Editing an antibody against a Paenibacillus helix-turn-helix protein

The target is a helix-turn-helix domain-containing protein from Paenibacillus: MMDLGQAIRSMIAEEVAAAEERLRNEITYQDRTLSIQEAATYISGEGNPISVKTLYAMCERQEIPHRRVGRRIFFSTATLDRWGREQDRKSYKGWREETA

The starting binder is an antibody Fv, with a heavy and a light variable domain: VH: QVQLVQSGAEVKKPGASVKVSCKASGYDNLGFVISWVRQAPGQGIEWMGWIYMLVGRLNYAQKVQGRVTMTTDRSTSTAYMDLRSLRSDDTAVYYCARAYITGFYGLRFGGGLDVWGQGTTVTVSS VL: DVVMTQSPLSLPVTLGQPASISCRSSQSLLDSDGNTYLNWFQQRPGQSPRRLIYKLSNRASGVPDRFSGSGSGTDFTLKISRVEAEDVGFYYCMQNRYVRFTFGGGTKVEIK

The two are predicted to dock like this:
Amino acid sequence: MMDLGQAIRSMIAEEVAAAEERLRNEITYQDRTLSIQEAATYISGEGNPISVKTLYAMCERQEIPHRRVGRRIFFSTATLDRWGREQDRKSYKGWREETA
Amino acid sequence: QVQLVQSGAEVKKPGASVKVSCKASGYDNLGFVISWVRQAPGQGIEWMGWIYMLVGRLNYAQKVQGRVTMTTDRSTSTAYMDLRSLRSDDTAVYYCARAYITGFYGLRFGGGLDVWGQGTTVTVSS
Amino acid sequence: DVVMTQSPLSLPVTLGQPASISCRSSQSLLDSDGNTYLNWFQQRPGQSPRRLIYKLSNRASGVPDRFSGSGSGTDFTLKISRVEAEDVGFYYCMQNRYVRFTFGGGTKVEIK
Repeated sequence: MMDLGQAIRSMIAEEVAAAEERLRNEITYQDRTLSIQEAATYISGEGNPISVKTLYAMCERQEIPHRRVGRRIFFSTATLDRWGREQDRKSYKGWREETA
Repeated sequence: QVQLVQSGAEVKKPGASVKVSCKASGYDNLGFVISWVRQAPGQGIEWMGWIYMLVGRLNYAQKVQGRVTMTTDRSTSTAYMDLRSLRSDDTAVYYCARAYITGFYGLRFGGGLDVWGQGTTVTVSS
Repeated sequence: DVVMTQSPLSLPVTLGQPASISCRSSQSLLDSDGNTYLNWFQQRPGQSPRRLIYKLSNRASGVPDRFSGSGSGTDFTLKISRVEAEDVGFYYCMQNRYVRFTFGGGTKVEIK
């Protein structure tokens, strides 16, 4: 049977471990800055990225969140993920009714 | 073409750690994960987790969570798997294999595990 | 996590005859994009696994057409229409519908 000091130390250790796991998970999802080439890959998939030319045109038309620093364009993964969820929501209206 | 080359065999004592590397080459982009699996002698394949090469997002198998750390070095196109607190039942051949990421945020792995490393034998002897 | 159950564990076969390996998942592998994320791998003795089938029924490059995959959302079959000597080894199903991948227990194919 654990004495009070051991019980308190054990509870603290469990809380520290839980906090460390939450922090580790947060770091894993940390925002990362992408170049336009990296963003084209990040948005696409299956080895078929959209062209950089297409992505650049989308930026020119204000159709995708981005940031300009001089002539360079950069993207936030966190912002792209939020944007992508919104695009999915707009186009996904009927899918939930079709299959289990 | 596309290759995954792993680091060499390791012999460890219980309680130690091992870090296995997996270098990718021959690809056009980093839009894939490196998945780690292991296979104990005479046993089936056990998935350990994956890490997304482009952005470092990852997922671990429940059974190894807390003992494994997966990392990448994008400049060398290398993924690493560090397994701590080794036990004799961690003796296995460790493989890396890649899967393509598809779609936004809702990670789909359209090609399965299409390219495999040669394997790294890790022996943990007491 | 999704449990993948393969049968049989051992499959003795006769050269030139058909063979079938079964795999079942504890959850549907059908996704909202219409694809079923079930894959098959072959591991010859002493070698790394190699991909045979991905997304239920797509044959990987270089895989002979005697291999085929089929199934539903939870029940899957790998078929070899005419077994050849080079087909000996272990076969595994694997799901990647969910972020944590899971493998079946494997099926040993051996010549009688």

The site spans two helical stretches of the target, Glu38 to Ile43 and Thr77 to Asp88, along with loop residues such as Tyr29, Arg32 and Glu46. It mixes hydrophobic and aromatic side chains with charged ones. Binder residues are labelled heavy or light, and numbering runs sequentially along each chain rather than by an antibody scheme. All structures and outcomes here come from computation, not experiment.

The starting design has no reliably predicted position on the target. Round 1 applies heavy Gly103Val/Tyr105His in CDR-H3 and light Ser32Trp in CDR-L1, a set predicted to be neutral for binding. The edits add bulk at two positions and shrink an aromatic ring at another, but the variant cannot be placed with confidence either, so there are no trustworthy contacts to compare. The edits are dropped.

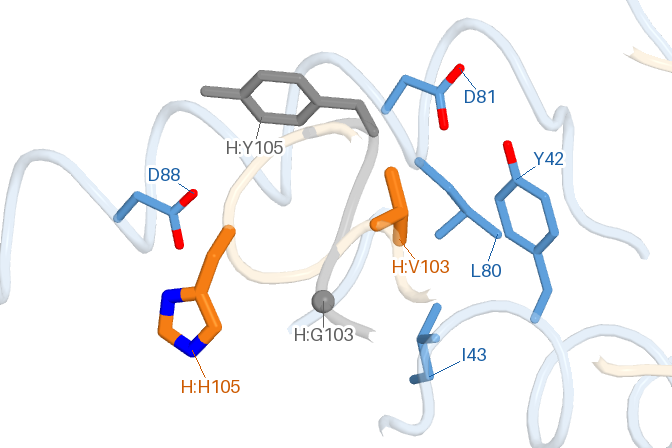
Heavy Tyr105His and Gly103Val near target Tyr42, Asp81 and Asp88, with the old binder laid onto the new pose, old side chains in gray, new ones in orange and target residues in blue. These views use one predicted model apiece and draw its polar contacts as dashes; the text goes by what most predictions agree on, which may be fewer bonds.

Round 2 tries heavy Gly31Leu/Arg57Asn/Gly103Ala, one edit in each heavy CDR. This variant is predicted to bind the target less avidly than the starting design, which stays. It gives up two flexible glycines and a positive charge, but without a settled pose, contacts cannot explain the loss.

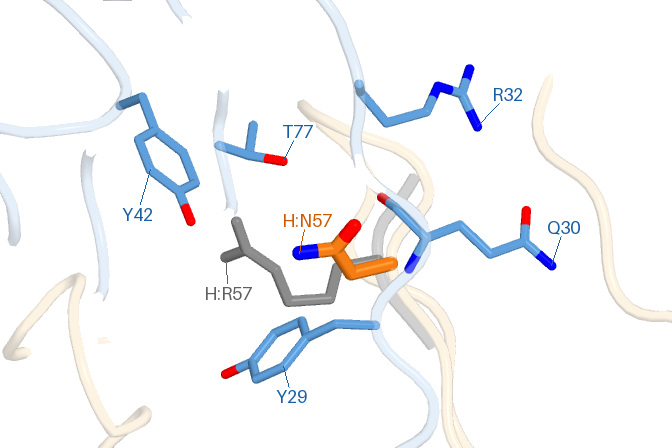
Heavy Arg57Asn near target Tyr29, Arg32, Tyr42 and Thr77, with the old binder laid onto the new pose.

With heavy Phe104Leu in round 3, the binder is expected to bind the target much as before. An aromatic ring in CDR-H3 becomes a smaller, branched hydrophobic group, and the placement remains uncertain. The edit is not kept.

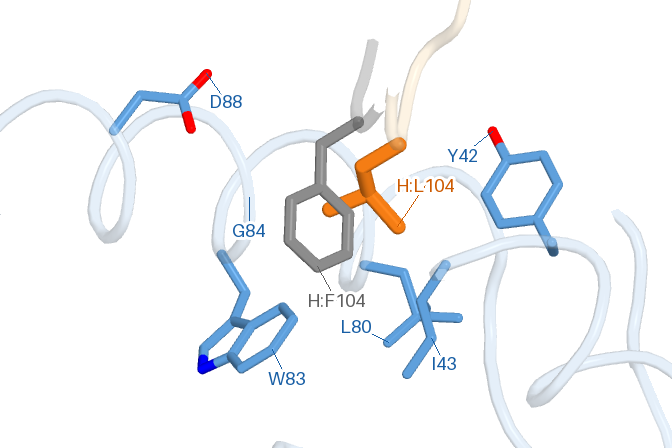
Heavy Phe104Leu with target Tyr42, Ile43, Leu80 and Trp83.

Round 4 makes heavy Leu54Thr in CDR-H2. Per the model, binding moves downward relative to the starting design, so leucine stays. Threonine is shorter and more polar and may offer too little hydrophobic surface, though no dependable contacts are available to support that idea.

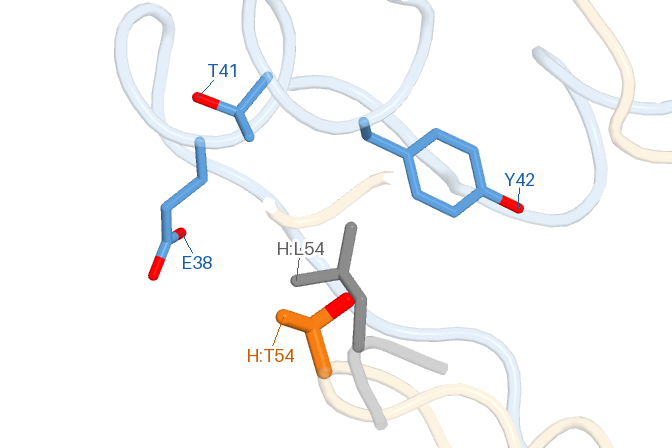
Heavy Leu54Thr with target Glu38, Thr41 and Tyr42.

The thing to know about round 5's heavy Ile101Leu/Phe104Lys is that it leaves the predicted interaction about where it was. One CDR-H3 edit reshapes a hydrophobic side chain and the other trades a ring for a positive charge. The binder still finds no clear position, and neither edit is kept.

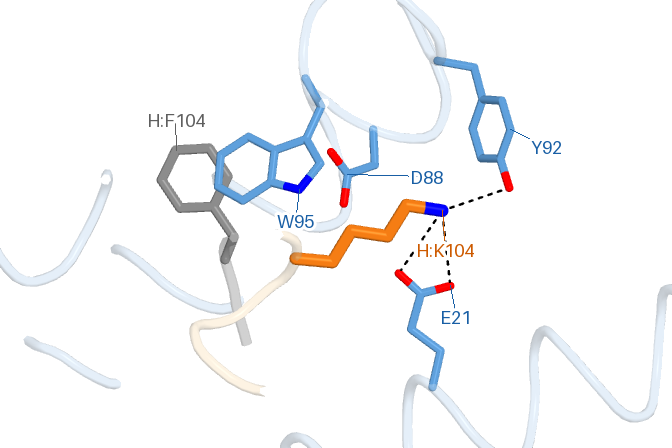
Heavy Phe104Lys near target Glu21, Asp88, Tyr92 and Trp95, with the old binder laid onto the new pose.

In round 6, heavy Arg57Tyr/Tyr100Arg is predicted to be favorable for binding, and the variant becomes the best design so far. There is now a pose clear enough to read. Heavy Tyr57, in CDR-H2, lies against target Ile27, Tyr29 and Tyr42 and hydrogen bonds to target Tyr42 and Thr77. Heavy Arg100, in CDR-H3, rests against target Glu46.

Both make chemical sense. Tyrosine offers a ring to hydrophobic neighbors and a hydroxyl to polar ones, while arginine brings a positive charge to an acidic residue. Because they arrive together, this round cannot divide the credit.

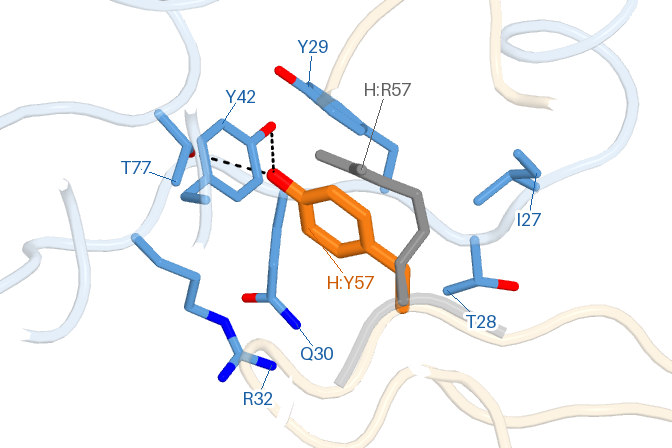
Heavy Arg57Tyr near target Ile27, Tyr29, Tyr42 and Thr77, with the old binder laid onto the new pose.

Round 7's heavy Thr102Arg variant is predicted to bind more avidly than the best design so far, and the edit is carried forward. Both the old and the new CDR-H3 residue touch target Glu46, so a plausible benefit is the extra positive charge near that carboxylate. Elsewhere, light Arg100 gains a hydrogen bond to the backbone of target Asn25, which may also contribute.

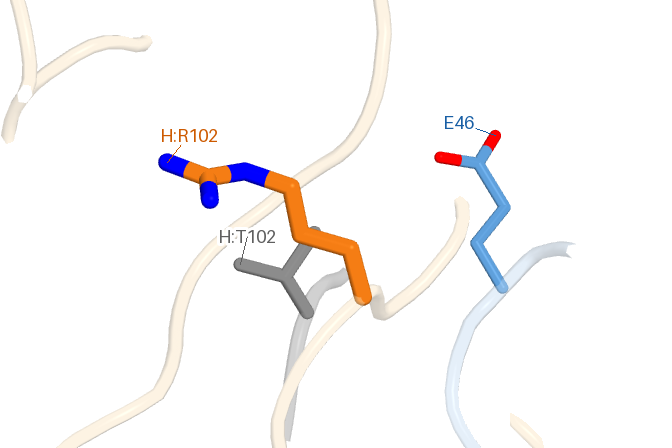
Heavy Thr102Arg with target Glu46.

Round 8 brings heavy Ile101Lys/Phe104Leu/Tyr105His, all in CDR-H3. With these, the binder is expected to bind more avidly, and all three join the best design so far. Heavy Ile101 only grazes target Glu46, whereas the lysine makes a backbone-to-backbone hydrogen bond with it, leans on target Tyr42 and hydrogen bonds to that tyrosine's backbone. Heavy Leu104 keeps the phenylalanine's contacts with target Ile43, Trp83 and Gly84, gives up Tyr42, Leu80 and Asp81, and adds Gln87. Heavy His105, like the tyrosine before it, sits against target Asp81, Gly84 and Arg85 and hydrogen bonds to Asp88.

The pose also shifts. Heavy Tyr57 meets target Arg32 and trades packing against Gln30 for a hydrogen bond to its backbone, and heavy Arg100 settles against target Glu46 again. Heavy Trp50 leaves target Ile27, and heavy Val55 leaves target Tyr42. The lysine is a tempting explanation, but it is never tested alone. The other two edits both appear in earlier neutral rounds, though tests without a clear pose may say little about their value here.

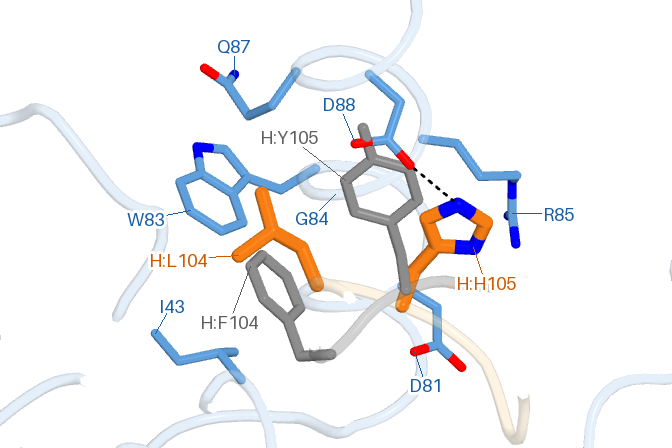
Heavy Phe104Leu and Tyr105His with target Ile43, Asp81, Trp83, Arg85 and Asp88.

After heavy Leu58Ile in round 9, modelled binding moves neither up nor down to any clear degree. This CDR-H2 position loses its backbone hydrogen bond to target Tyr29 and now only brushes it, while light Val99 picks up contacts with target Asn25 and Ile27. The changes may offset each other, and leucine stays.

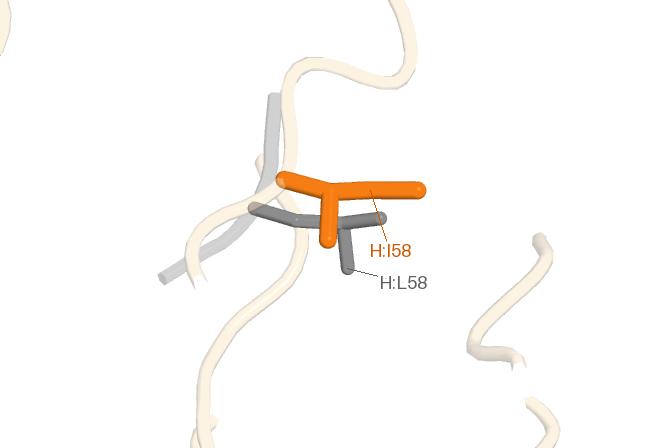
Heavy Leu58Ile, with no target residue close enough to be drawn.

Round 10 combines heavy Arg100Tyr/Gly111Ser with light Leu56Val. The thing to know about this set is that it weakens the predicted interaction, so it is dropped. Heavy Tyr100 still touches target Glu46, but without a charge. Heavy Ser111, also in CDR-H3, keeps the glycine's backbone hydrogen bond to that glutamate and adds another. Light position 56, in CDR-L2, has no lasting target contact in either form. Meanwhile, heavy Lys101 loses its backbone bond with target Glu46, and heavy Val55 stops packing against target Arg32. An added hydrogen bond does not guarantee a better design.

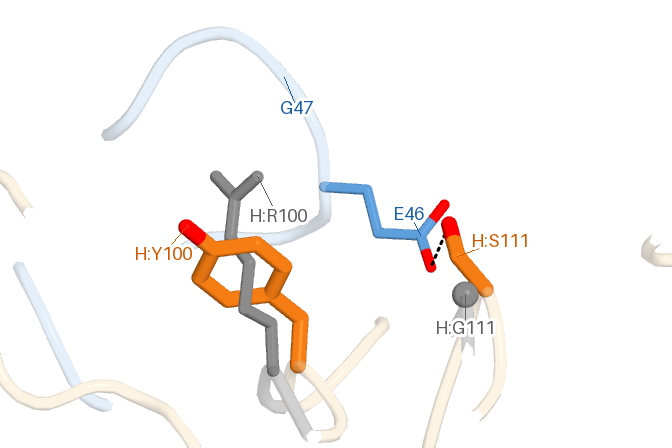
Heavy Gly111Ser and Arg100Tyr with target Glu46 and Gly47.

In round 11, heavy Tyr52Phe/Arg100Tyr with light Phe101Leu is computed to be unfavorable for binding and is set aside. Heavy position 52, in CDR-H2, still meets target Tyr42 without its hydroxyl, and heavy position 100 still meets target Glu46. Light position 101, in CDR-L3, makes no consistent contact before or after. The pose moves, bringing heavy Phe109 to target Tyr29, light Ser32 to target Trp95 and light Arg51 into a salt bridge with target Glu46. Against those gains, heavy Val55 loses its packing with target Arg32, and heavy Gly111 its backbone bond to target Glu46.

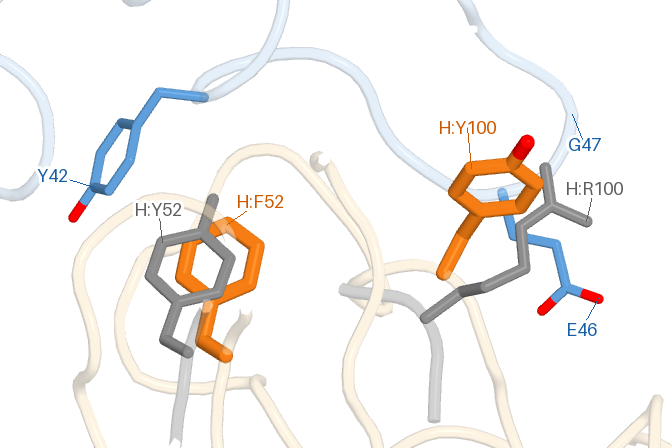
Heavy Arg100Tyr and Tyr52Phe with target Tyr42, Glu46 and Gly47.

Round 12's heavy Arg102Thr variant is predicted to bind less avidly than the best design so far, so arginine stays. By this stage the arginine only skims target Gly45 and Glu46, and threonine actually packs more closely against the glutamate. Yet the pose shifts, and target Glu46 loses its contact with heavy Arg100 and its bonds to the backbones of heavy Lys101 and Gly111. Target Arg24 gains a salt bridge with light Asp31 and a bond to the backbone of light Arg97, but also comes near the like charge of heavy Arg108. One reading is that heavy Arg102 helps position the loop through electrostatic attraction, which needs no tight contact.

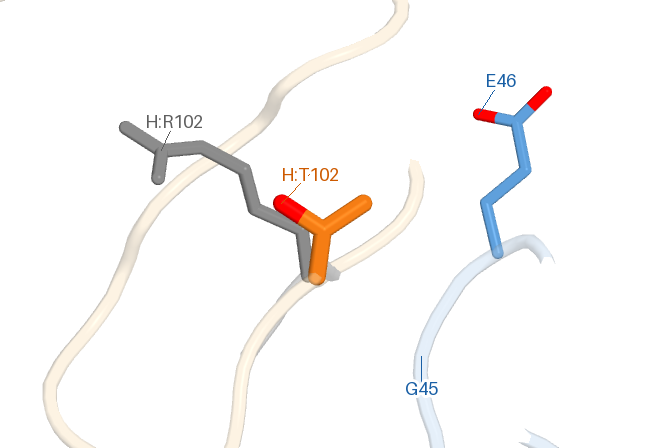
Heavy Arg102Thr with target Gly45 and Glu46.

With heavy Val55Glu in round 13, the binder is expected to bind far less avidly, and the edit is rejected. The CDR-H2 valine lies against target Arg32 and hydrogen bonds to it through its own backbone. With glutamate, the binder can no longer be placed reliably. An acid beside an arginine sounds attractive, but this spot may need a compact nonpolar group, and a negative charge may be unwelcome at a site already rich in acids.

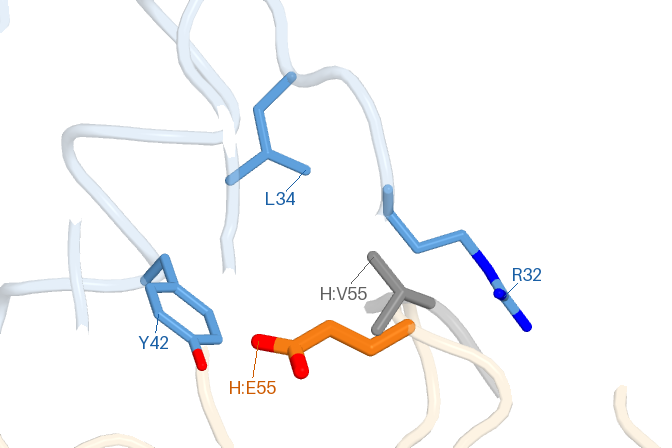
Heavy Val55Glu near target Arg32, Leu34 and Tyr42, with the variant laid onto the earlier design's pose.

Round 14 makes heavy Val33Thr/Arg100Tyr/Gly111Ser. Per the model, binding moves downward, and the best design so far stands. Heavy position 33, in CDR-H1, has no stable contact with the target either way. Heavy Tyr100 touches target Glu46, and heavy Ser111 hydrogen bonds to it, though no longer through its backbone. As the pose shifts, heavy Lys101 loses its backbone bond with that glutamate, and heavy Val55 and Leu104 lose their packing with target Arg32 and Gln87, respectively.

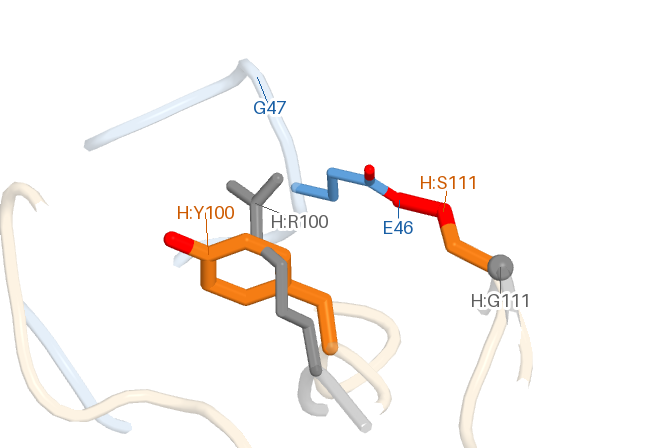
Heavy Arg100Tyr and Gly111Ser with target Glu46 and Gly47.

Round 15 tests heavy Arg100Tyr alone, and the thing to know is that it weakens the predicted interaction by itself. Tyrosine still rests against target Glu46, but heavy Gly111 loses its backbone bond to that residue. The arginine stays, and its removal could account for the losses in rounds 10, 11 and 14, leaving the companion edits unjudged. Since the broken contacts differ among these variants, the missing positive charge is the most consistent inference.

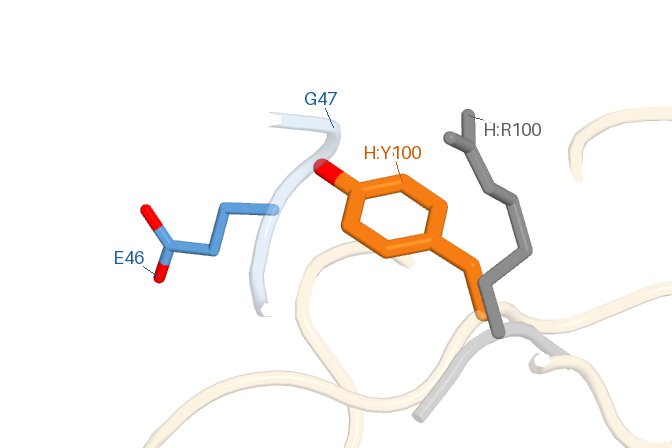
Heavy Arg100Tyr with target Glu46 and Gly47.

In round 16, heavy Arg102Tyr is expected to be unfavorable for binding and is not kept. The arginine's glancing contact with target Gly45 and Glu46 becomes a glancing contact with Gly45 alone, a change that explains little. Still, both small threonine and large tyrosine fall short here, which suggests that charge matters more than bulk.

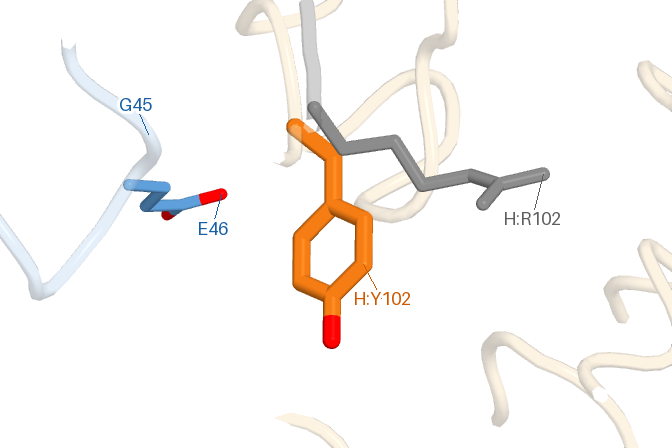
Heavy Arg102Tyr with target Gly45 and Glu46.

Round 17's heavy Asp28Asn/Val33Thr/Arg100Tyr variant is predicted to bind less avidly than the best design so far, and is dropped. Neither CDR-H1 position engages the target steadily before or after, and heavy Tyr100 again touches target Glu46. Heavy Arg108 swaps its salt bridge from target Asp88 to Glu98, while heavy Lys101 and Gly106 lose their backbone bonds to target Glu46 and Asp81, respectively. Losing heavy Arg100 may again be enough to explain the result.

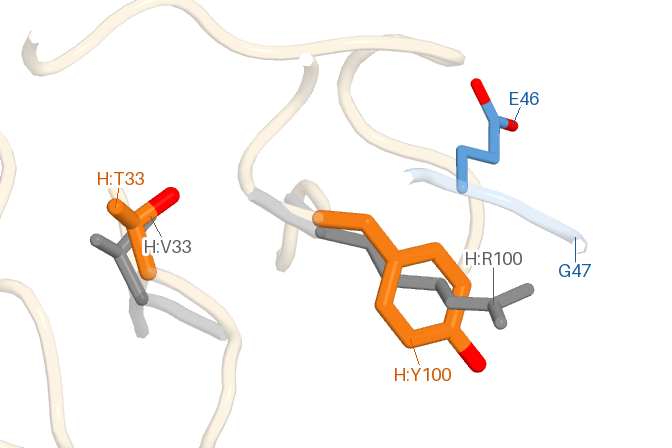
Heavy Arg100Tyr and Val33Thr with target Glu46 and Gly47.

The best design overall is the one from round 8, carrying heavy Arg57Tyr/Tyr100Arg/Ile101Lys/Thr102Arg/Phe104Leu/Tyr105His and an unchanged light chain. It is predicted to bind far better than the starting design, with moderate confidence in the modelled interface.

Its sequence is: VH: QVQLVQSGAEVKKPGASVKVSCKASGYDNLGFVISWVRQAPGQGIEWMGWIYMLVGYLNYAQKVQGRVTMTTDRSTSTAYMDLRSLRSDDTAVYYCARARKRGLHGLRFGGGLDVWGQGTTVTVSS VL: DVVMTQSPLSLPVTLGQPASISCRSSQSLLDSDGNTYLNWFQQRPGQSPRRLIYKLSNRASGVPDRFSGSGSGTDFTLKISRVEAEDVGFYYCMQNRYVRFTFGGGTKVEIK

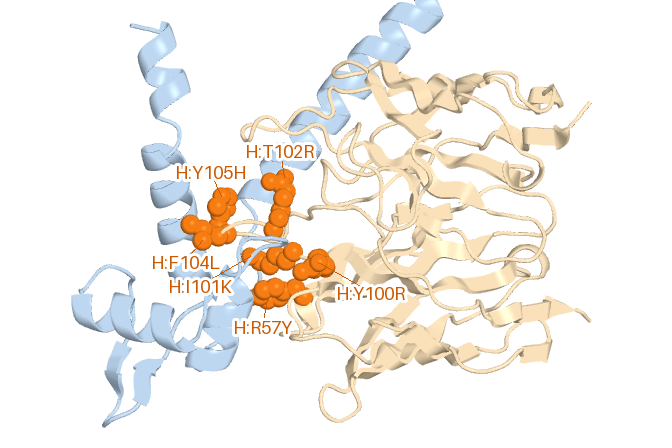
The whole final complex, with the target in pale blue, the binder in pale orange and the side chains that differ from the start as orange spheres.

The predictions favor an interface carried by heavy CDR-H2 and CDR-H3. The clearest preference is for positive side chains near target Glu46. Single edits support arginine at heavy 100 and 102, and the backbones of heavy Lys101 and Gly111 hold the same glutamate. Along the target helix from Asp81 to Asp88, the favored design places hydrophobic heavy Leu104 against Trp83, the backbone of heavy Gly106 against Asp81, and heavy His105 and Arg108 in a hydrogen bond and a salt bridge with Asp88. The benefit of heavy Lys101, Leu104 and His105 is shown only as a group.

In CDR-H2, the predictions favor nonpolar side chains at heavy 54 and 55, with leucine against target Glu38, Thr41 and Tyr42 and valine against target Arg32. Aromatic residues flank them: heavy Tyr52 meets target Tyr42, and heavy Tyr57, whose contribution is never isolated, reaches target Tyr29, Arg32 and Thr77. From the framework, heavy Arg74 adds a salt bridge to target Glu38. The predictions argue most strongly against glutamate at heavy 55, and also against threonine at heavy 54 and the uncharged replacements tried at heavy 100 and 102, even when those still touch the target.